# Shaping a minibinder against a DUF3558 domain-containing protein

A phenylalanine in a short helical stretch marks the site examined here. It belongs to a DUF3558 domain-containing protein from an Actinomycetota bacterium, and the sequence shown may represent only one domain. The starting binder had 63 residues, including a helix and four strands.

Target sequence: MRRTALLGCILLALAACGDGTTGSPSSAATSTTAPAEETTTLPATTLPATTLPATTTTAPPPPDPCDLLTPEEVASATGLEVAEVLPDPPLYCIFDFGPDAGVSLFVAVDDGQGRLAGPEAVFAAYMELLDEGEAEEIDGLGEAALYAPDFRGLAVDAGGGRLIALGVNGGRRSLADPRDALVQLAATALERL

Starting binder sequence: DNEEEVKRQLRGMGYTDIKILKVIEQPNFTVYLVDYVADGKKYRSFFALDKNGILRMVISKEL

Predicted starting complex, target first:
Amino acid sequence: MRRTALLGCILLALAACGDGTTGSPSSAATSTTAPAEETTTLPATTLPATTLPATTTTAPPPPDPCDLLTPEEVASATGLEVAEVLPDPPLYCIFDFGPDAGVSLFVAVDDGQGRLAGPEAVFAAYMELLDEGEAEEIDGLGEAALYAPDFRGLAVDAGGGRLIALGVNGGRRSLADPRDALVQLAATALERL
Amino acid sequence: DNEEEVKRQLRGMGYTDIKILKVIEQPNFTVYLVDYVADGKKYRSFFALDKNGILRMVISKEL
């Protein structure tokens, strides 16, 4: 991978974000606790007051990016066994192929909060690459999709204000040309938004 | 103005030899194509500066 040494945007952003929950816990003093919901499956933490599920079409948060692809799907598309899946919430999931391969694949989902700089920022960058002949459009993938080979990165406008980004980090002996694998995986991830 | 802020943030990350090559204005953010050195290696990366002044890397390659 040619981008091995840098705090790639993924890595840097993830590290910088910490876990966004910085303040989450503080406490409970509720030892005599009460209710349960402190951690439960119950809605209090995850469901709005309506508690009606579900099938939402508007406002819901994006899916967990690790739920968009399985290690088996990643292995089938890349030809590399996944050694470890590294969730990096809230935006990223990293599929590490182990030290012998020396590369990893990420999938990220824009959460509408601008942490991936929003779909328009990512596409503005890729459109510049396209104008310079350093990216190509991928037809039939989402509403628009651009692949930048030198960056080994794919960005897909999934519609509805959502972006998926996929890419490969690490050395160049594996996945030097991951275009078709990333396109296949992006199509799979799009079905699960 | 915003270019100096971008350079200042990148210097705070430890990057050196920072050169902004392109500026792509958008309605709610600005994208910068930047050459720089990190850990002794040269990179070219796109960064986006949002309206709250937060700079995020979009995509990167080693030169």

Every structure and binding outcome described here was predicted computationally, not measured. Residues numbered above 63 always belong to the target; lower numbers belong to the binder unless stated otherwise.

In the starting model, the binder's strands lay against the target helix spanning Glu120 to Glu132. Phe46 packed on Ala125, Glu128 and Leu129, while Lys22 formed salt bridges with Glu128 and Glu132. Ile59 and Lys61 reached the site's phenylalanine, Phe151. A script chose the mutations, and each trial was built on and compared with the working design, the highest-ranked sequence up to that point.

## Trial 1: Tyr15Trp/Tyr36Phe/Arg56Ala/Ile59Phe

Variant Tyr15Trp/Tyr36Phe/Arg56Ala/Ile59Phe was predicted to behave much like the starting design, which was retained. On the fourth strand, Phe59 kept the isoleucine's contacts with Tyr126 and Phe151 and added Phe106 and Val122, while Ala56 packed on Leu116. Positions 15 and 36, however, lost touch with the target's Leu6. Gains and losses may have canceled.

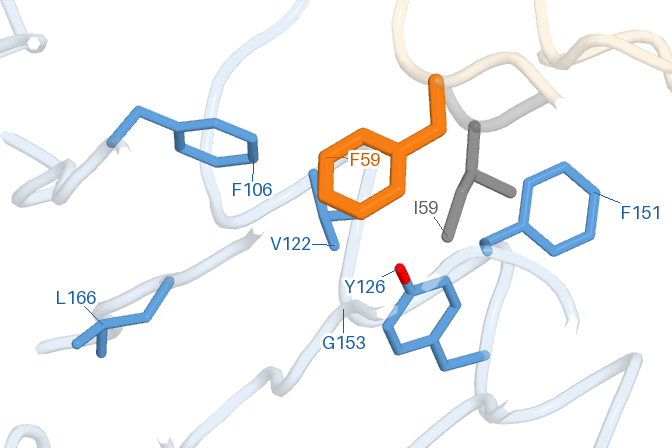
Ile59Phe is shown near Phe106, Val122, Tyr126 and Phe151, with the old side chain gray, the new one orange and target residues blue. The close-ups each come from a single predicted structure, whose polar contacts are dashed; the text goes by what most predictions agree on, which may be fewer bonds.

## Trial 2: Met57Ile/Lys61Met

For the Met57Ile/Lys61Met variant, predicted affinity rose, and it became the working design. Both mutations lay on the fourth strand. Met61 gave up the lysine's salt bridge to Asp150 but still packed on Asp150 and Phe151. Ile57 lost the contact with the target's Leu6, and Phe29 gained Ala117 as the binder shifted. An uncharged, flexible side chain may suit the surface of Phe151, although neither mutation was tested alone.

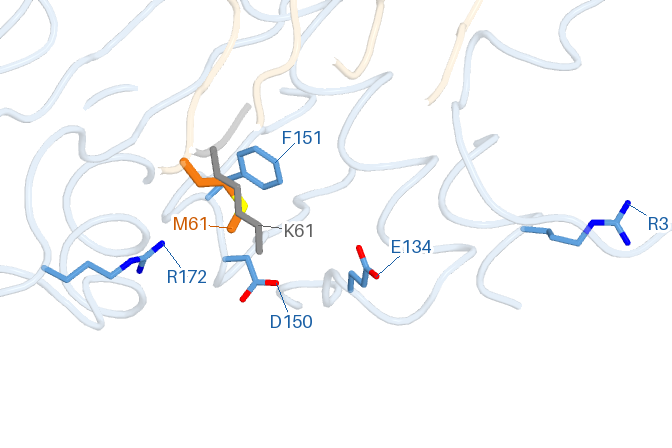
Lys61Met is shown beside the target's Asp150 and Phe151.

## Trial 3: Gln26Lys/Ile59Ala

Bearing Gln26Lys/Ile59Ala, the binder was predicted to bind more strongly, and both mutations were carried forward. On the first strand, Lys26 only grazed Ala124, where the glutamine had packed. Ala59 kept Phe151 but no longer reached Tyr126. Both positions thus touched less of the target, yet the binder resettled and Lys22 gained packing on Glu132. Removing bulk may have let the sheet seat more comfortably.

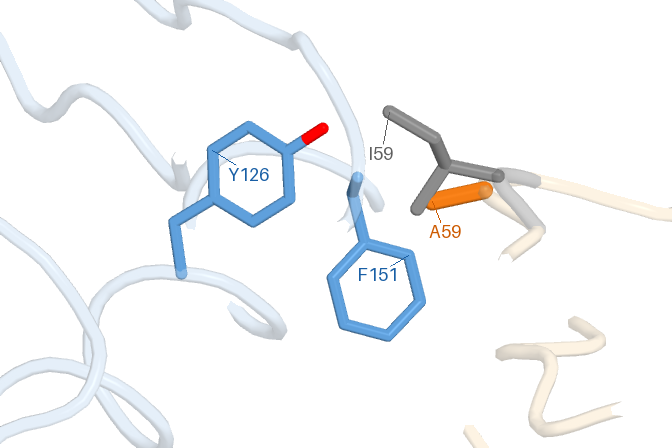
Ile59Ala is shown with Tyr126 and Phe151, the old binder overlaid on the new pose.

## Trial 4: Met13Gln/Ser60Glu

Variant Met13Gln/Ser60Glu was modeled as roughly equivalent to the working design and was not kept. Position 13, in the binder's helix, made no lasting target contact with either side chain. Glu60 brushed Phe151, just as the serine had. Such peripheral positions apparently tolerated these polar replacements.

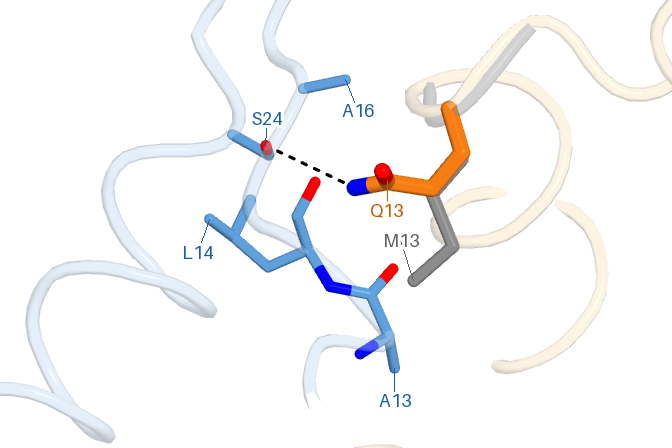
Met13Gln is shown near the target's Ala13, Leu14 and Ala16, the old binder overlaid on the new pose.

## Trial 5: Met13Ile/Phe46Asn/Ala48Leu/Ala59Pro

For the Met13Ile/Phe46Asn/Ala48Leu/Ala59Pro variant, predicted affinity fell sharply, and it was discarded. No reliable bound arrangement emerged, so only the former contacts could guide interpretation. Phe46, on the third strand, had covered Ala125, Leu129 and Phe151, a nonpolar patch poorly suited to asparagine. Proline lacks a backbone amide hydrogen and could have disrupted the fourth strand, while Leu48 added bulk where alanine had skimmed Ala117 and Ala121. Any of these might have contributed.

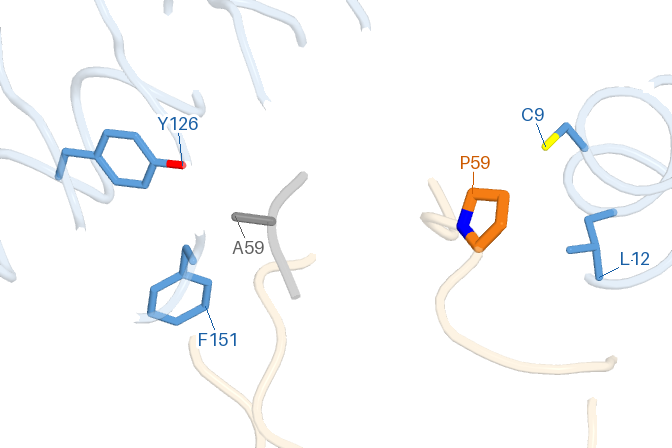
Ala59Pro is shown near Tyr126 and Phe151, the variant overlaid on the earlier design's pose.

## Trial 6: Phe29Tyr/Ser45Ala/Leu55Met/Ala59Leu

Bearing Phe29Tyr/Ser45Ala/Leu55Met/Ala59Leu, the binder was predicted to bind far less strongly and was set aside. On the second strand, Tyr29 exchanged packing on Glu120 for a hydrogen bond to it and added Leu116. Leu59 reached Tyr126 as well as Phe151. Ala45 lost a faint contact with Phe151, Met55 stayed off the interface, and Lys22 stopped packing on Glu132. These modest changes did not explain so large a decline.

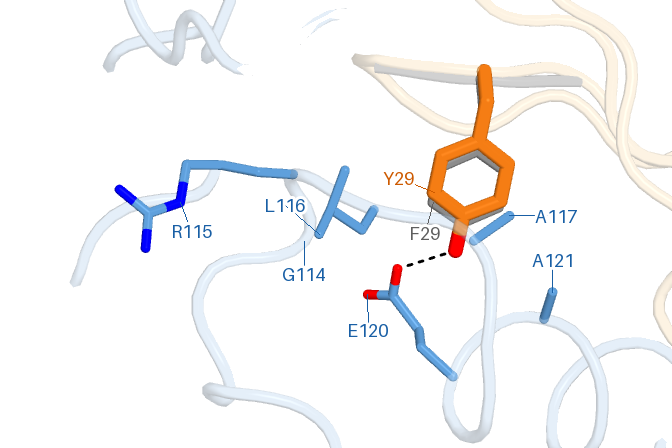
Phe29Tyr is shown with Leu116, Ala117, Glu120 and Ala121, the old binder overlaid on the new pose.

## Trial 7: Lys26Arg/Arg44His/Leu55Tyr/Ser60Leu

Variant Lys26Arg/Arg44His/Leu55Tyr/Ser60Leu behaved as a weaker binder in the prediction and was dropped. Arg26 still only grazed Ala124, His44 and Leu60 remained at the fringe of Phe151, and Tyr55 made no lasting contact. Leu60 also brushed the target's Cys9. The binder adopted a different pose, but these slight contacts revealed no cause.

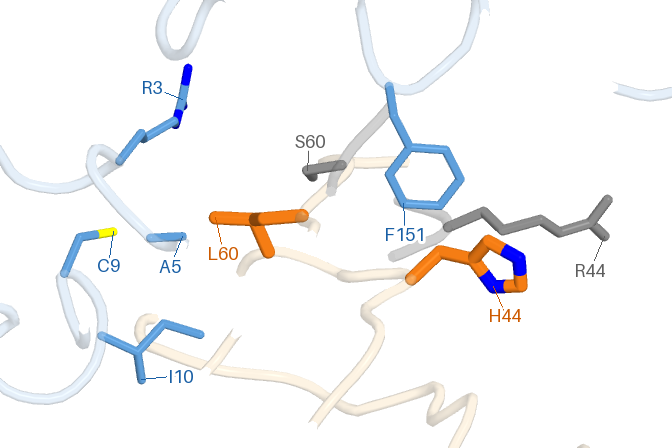
Ser60Leu and Arg44His are shown near the target's Cys9, Ile10 and Phe151.

## Trial 8: Val58Ile/Ala59Thr

For the Val58Ile/Ala59Thr variant, predicted affinity stayed about level, leaving the working design unchanged. Ile58 packed on Ala121 and Val122, as the valine had. Thr59 kept Phe151 and both packed on and hydrogen-bonded to Tyr126. A short hydroxyl-bearing side chain could evidently reach the tyrosine, although the loss of Lys22 packing on Glu132 may have offset any benefit.

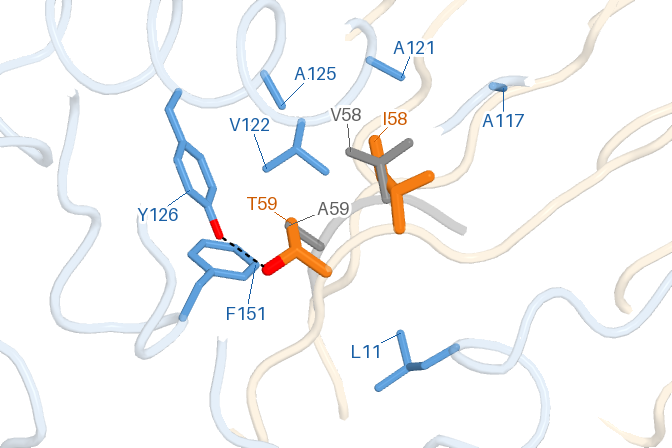
Val58Ile and Ala59Thr are shown with Ala121, Val122, Tyr126 and Phe151.

## Trial 9: Asn28Thr/Ala59Asn

Bearing Asn28Thr/Ala59Asn, the binder was expected to bind less strongly and was not retained. In a loop, Thr28 turned a glancing contact with Gly114 into a hydrogen bond to its backbone. Asn59 hydrogen-bonded to Tyr126, Asn169 and the backbone of Phe151, while Lys22 lost its packing on Glu128. Polar groups must shed water to enter an interface, and the new bonds may not have repaid that cost.

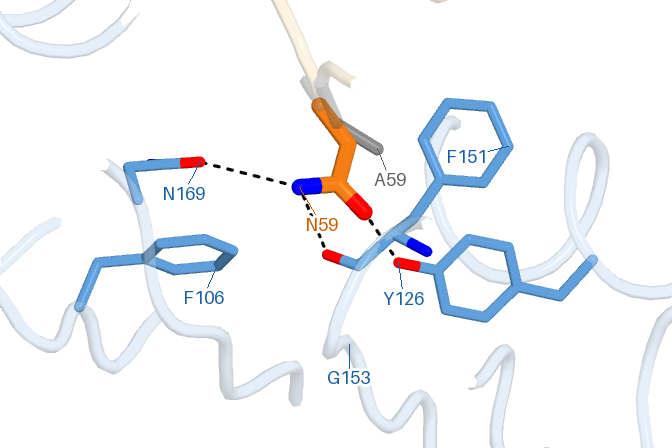
Ala59Asn is shown among Tyr126, Phe151 and Asn169.

## Trial 10: Phe46Asp/Ala59Met

Variant Phe46Asp/Ala59Met was predicted to be a severely compromised binder and was rejected. The complex could not be modeled with confidence. Aspartate put a charge where the ring had covered Ala125, Leu129 and Phe151, and methionine lengthened the side chain facing Phe151. As in trial 5, a small polar residue at position 46 accompanied the loss of a dependable pose, but again position 59 had changed too.

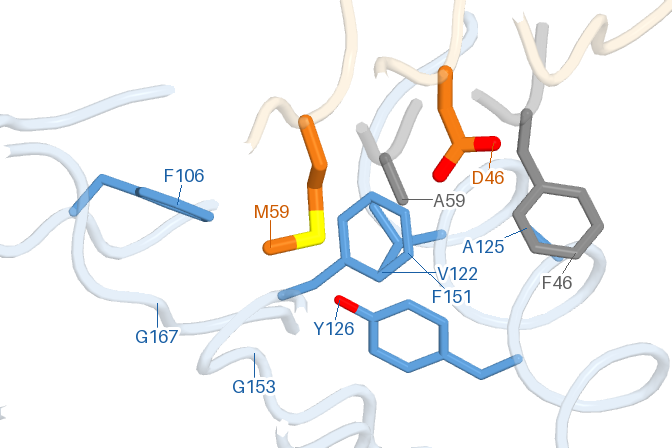
Ala59Met and Phe46Asp are shown near Val122, Ala125, Tyr126 and Phe151.

## Trial 11: Arg56Trp/Ala59Glu

For the Arg56Trp/Ala59Glu variant, computed affinity fell, so the working design stood. Trp56 packed on Leu116 and Ala117 in a target loop that the arginine had scarcely reached. Glu59 hydrogen-bonded to Tyr126 and kept Phe151, but the binder took up a different pose. A carboxylate between aromatic rings may have been costly, or the bulky tryptophan may have displaced the sheet.

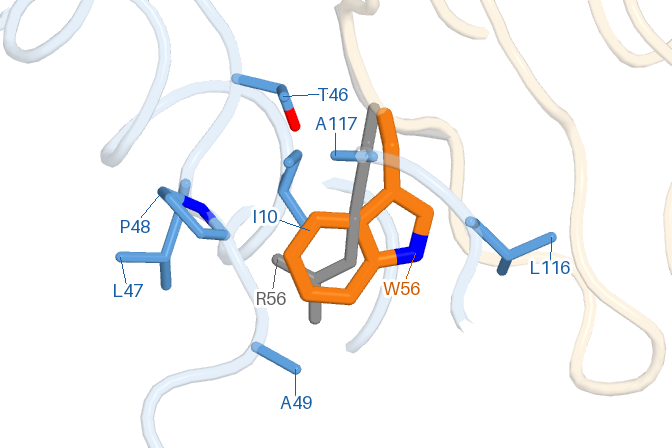
Arg56Trp is shown with Leu116 and Ala117, the old binder overlaid on the new pose.

## Trial 12: Glu3Lys/Lys42Arg/Lys51Leu/Val58Ile

Bearing Glu3Lys/Lys42Arg/Lys51Leu/Val58Ile, the binder was predicted to bind more strongly and became the working design. Positions 3, 42 and 51 had no persistent target contact before or after. Ile58 retained Ala121 and Val122, Ile57 gained the target's Ile10, and Lys22 lost packing on Glu132. Isoleucine may have filled its nonpolar niche better than valine, but Val58Ile had brought no net gain alongside Ala59Thr, so the source of the improvement remained uncertain.

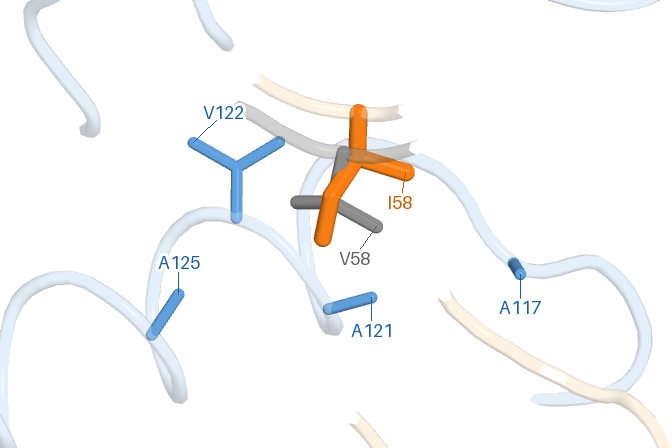
Val58Ile is shown against Ala117, Ala121, Val122 and Ala125.

## Trial 13: Phe46Ile/Arg56Lys/Ala59Val/Ser60Asp

Variant Phe46Ile/Arg56Lys/Ala59Val/Ser60Asp was modeled as a poorer binder and was not carried forward. Ile46 kept Ala125 and Phe151 but traded Leu129 for Tyr126. Val59 still packed on Phe151, Lys56 lost a faint contact with Ala117, and Asp60 skimmed Phe151 and Asn169. Lys26 gained a salt bridge to Glu120, but Ile58 lost Val122 and Ile57 lost the target's Ile10. The weakened nonpolar packing probably outweighed the new charge pair.

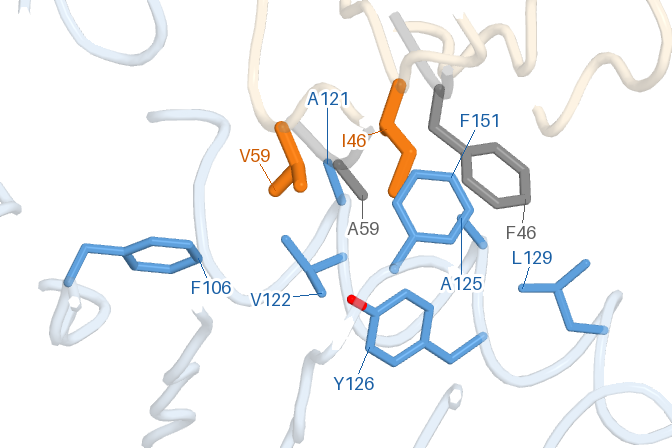
Phe46Ile and Ala59Val are shown with Ala125, Tyr126, Leu129 and Phe151.

## Trial 14: Lys19Thr/Asn52Glu

For the Lys19Thr/Asn52Glu variant, predicted affinity remained about the same, and neither mutation was adopted. Position 19, on the first strand, and position 52, in a loop, made no sustained contact with the target in either design, consistent with the neutral result.

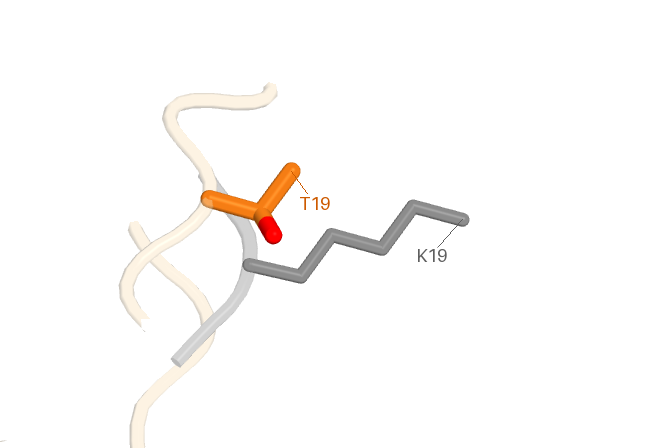
Lys19Thr is shown, with no target residue close enough to be drawn.

## Trial 15: Leu10Val/Asp17Glu/Lys19Thr/Ala59Ser

Bearing Leu10Val/Asp17Glu/Lys19Thr/Ala59Ser, the binder was expected to bind more strongly and became the working design. Positions 10, 17 and 19 stayed off the interface. Ser59 gave up the alanine's contact with Phe151 to pack on and hydrogen-bond to Tyr126. As the binder shifted, Lys26 packed on Ala124 and Asn28 hydrogen-bonded to the Gly114 backbone, while Ile57 left the target's Ile10. Serine plausibly helped by supplying a hydroxyl with little bulk, though its effect was not isolated.

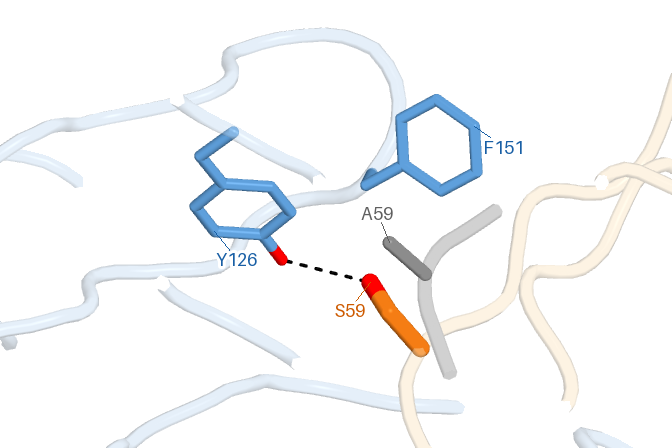
Ala59Ser is shown beside Tyr126 and Phe151.

## Trial 16: Asn28Gln/Arg44Tyr/Phe46Leu/Ile58Met

Variant Asn28Gln/Arg44Tyr/Phe46Leu/Ile58Met was predicted to be a much weaker binder and was discarded. Gln28 packed on Gly114 but lost the hydrogen bond, while Tyr44 gained packing on Phe151. Leu46, like isoleucine before it, exchanged Leu129 for Tyr126. Met58 kept Val122 but left Ala121 for Ala117 and Gly118, and Ser59 stopped packing on Tyr126. Together, these changes appeared to loosen the fit along the target helix.

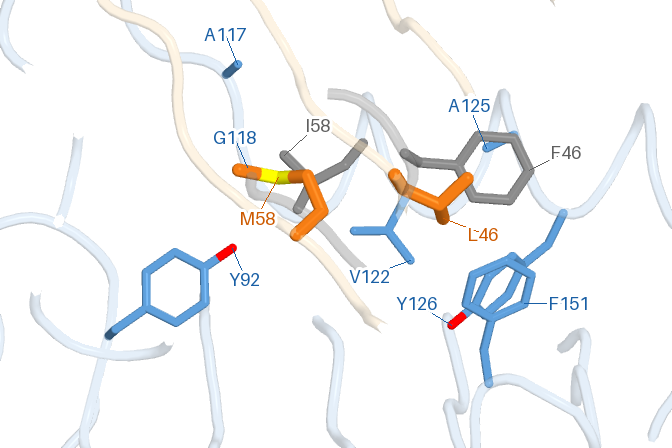
Ile58Met and Phe46Leu are shown with Ala117, Gly118, Val122, Ala125, Tyr126 and Phe151.

## The resulting design

The best design came from trial 15 and combined the mutations of trials 2, 3, 12 and 15. Its predicted binding was far better than that of the starting design, and its interface was modeled with confidence.

Final binder sequence: DNKEEVKRQVRGMGYTEITILKVIEKPNFTVYLVDYVADGKRYRSFFALDLNGILRIISSMEL

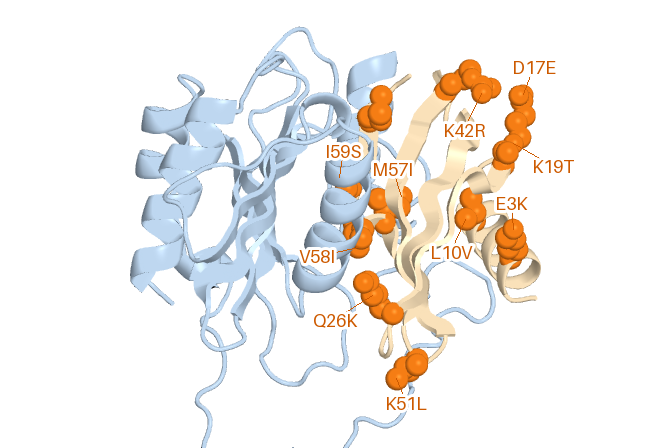
The whole final complex is shown with the target pale blue, the binder pale orange and the side chains that differ from the start as orange spheres.

## What the predictions favor at this site

The predictions favor a sheet that lays nonpolar side chains along the target helix and against Phe151. Phe46 appears central, spanning Ala125, Leu129 and Phe151. Every variant replacing it fared worse, although each carried other mutations. Aliphatic replacements lost Leu129, and polar ones left no reliable pose. Phe29 covers Ala117, Glu120, Ala121 and Ala124, while a branched aliphatic residue such as Ile58 suits Ala121 and Val122. Val31 adds packing on Ala121, and Leu33 and an uncharged Met61 lie against Phe151.

Position 59 seems best kept small, with alanine or a serine that hydrogen-bonds to Tyr126. Threonine and phenylalanine appeared in neutral variants, the latter compared only with isoleucine. Variants replacing alanine with proline, leucine, methionine, valine, asparagine or glutamate all fared worse.

Around this core, the favored design pairs Lys22 with Glu128 and Glu132 and hydrogen-bonds Asn28 to the Gly114 backbone. The predictions argue against giving up the ring at position 46, crowding position 59, or pursuing extra hydrogen bonds and salt bridges at the expense of nonpolar fit.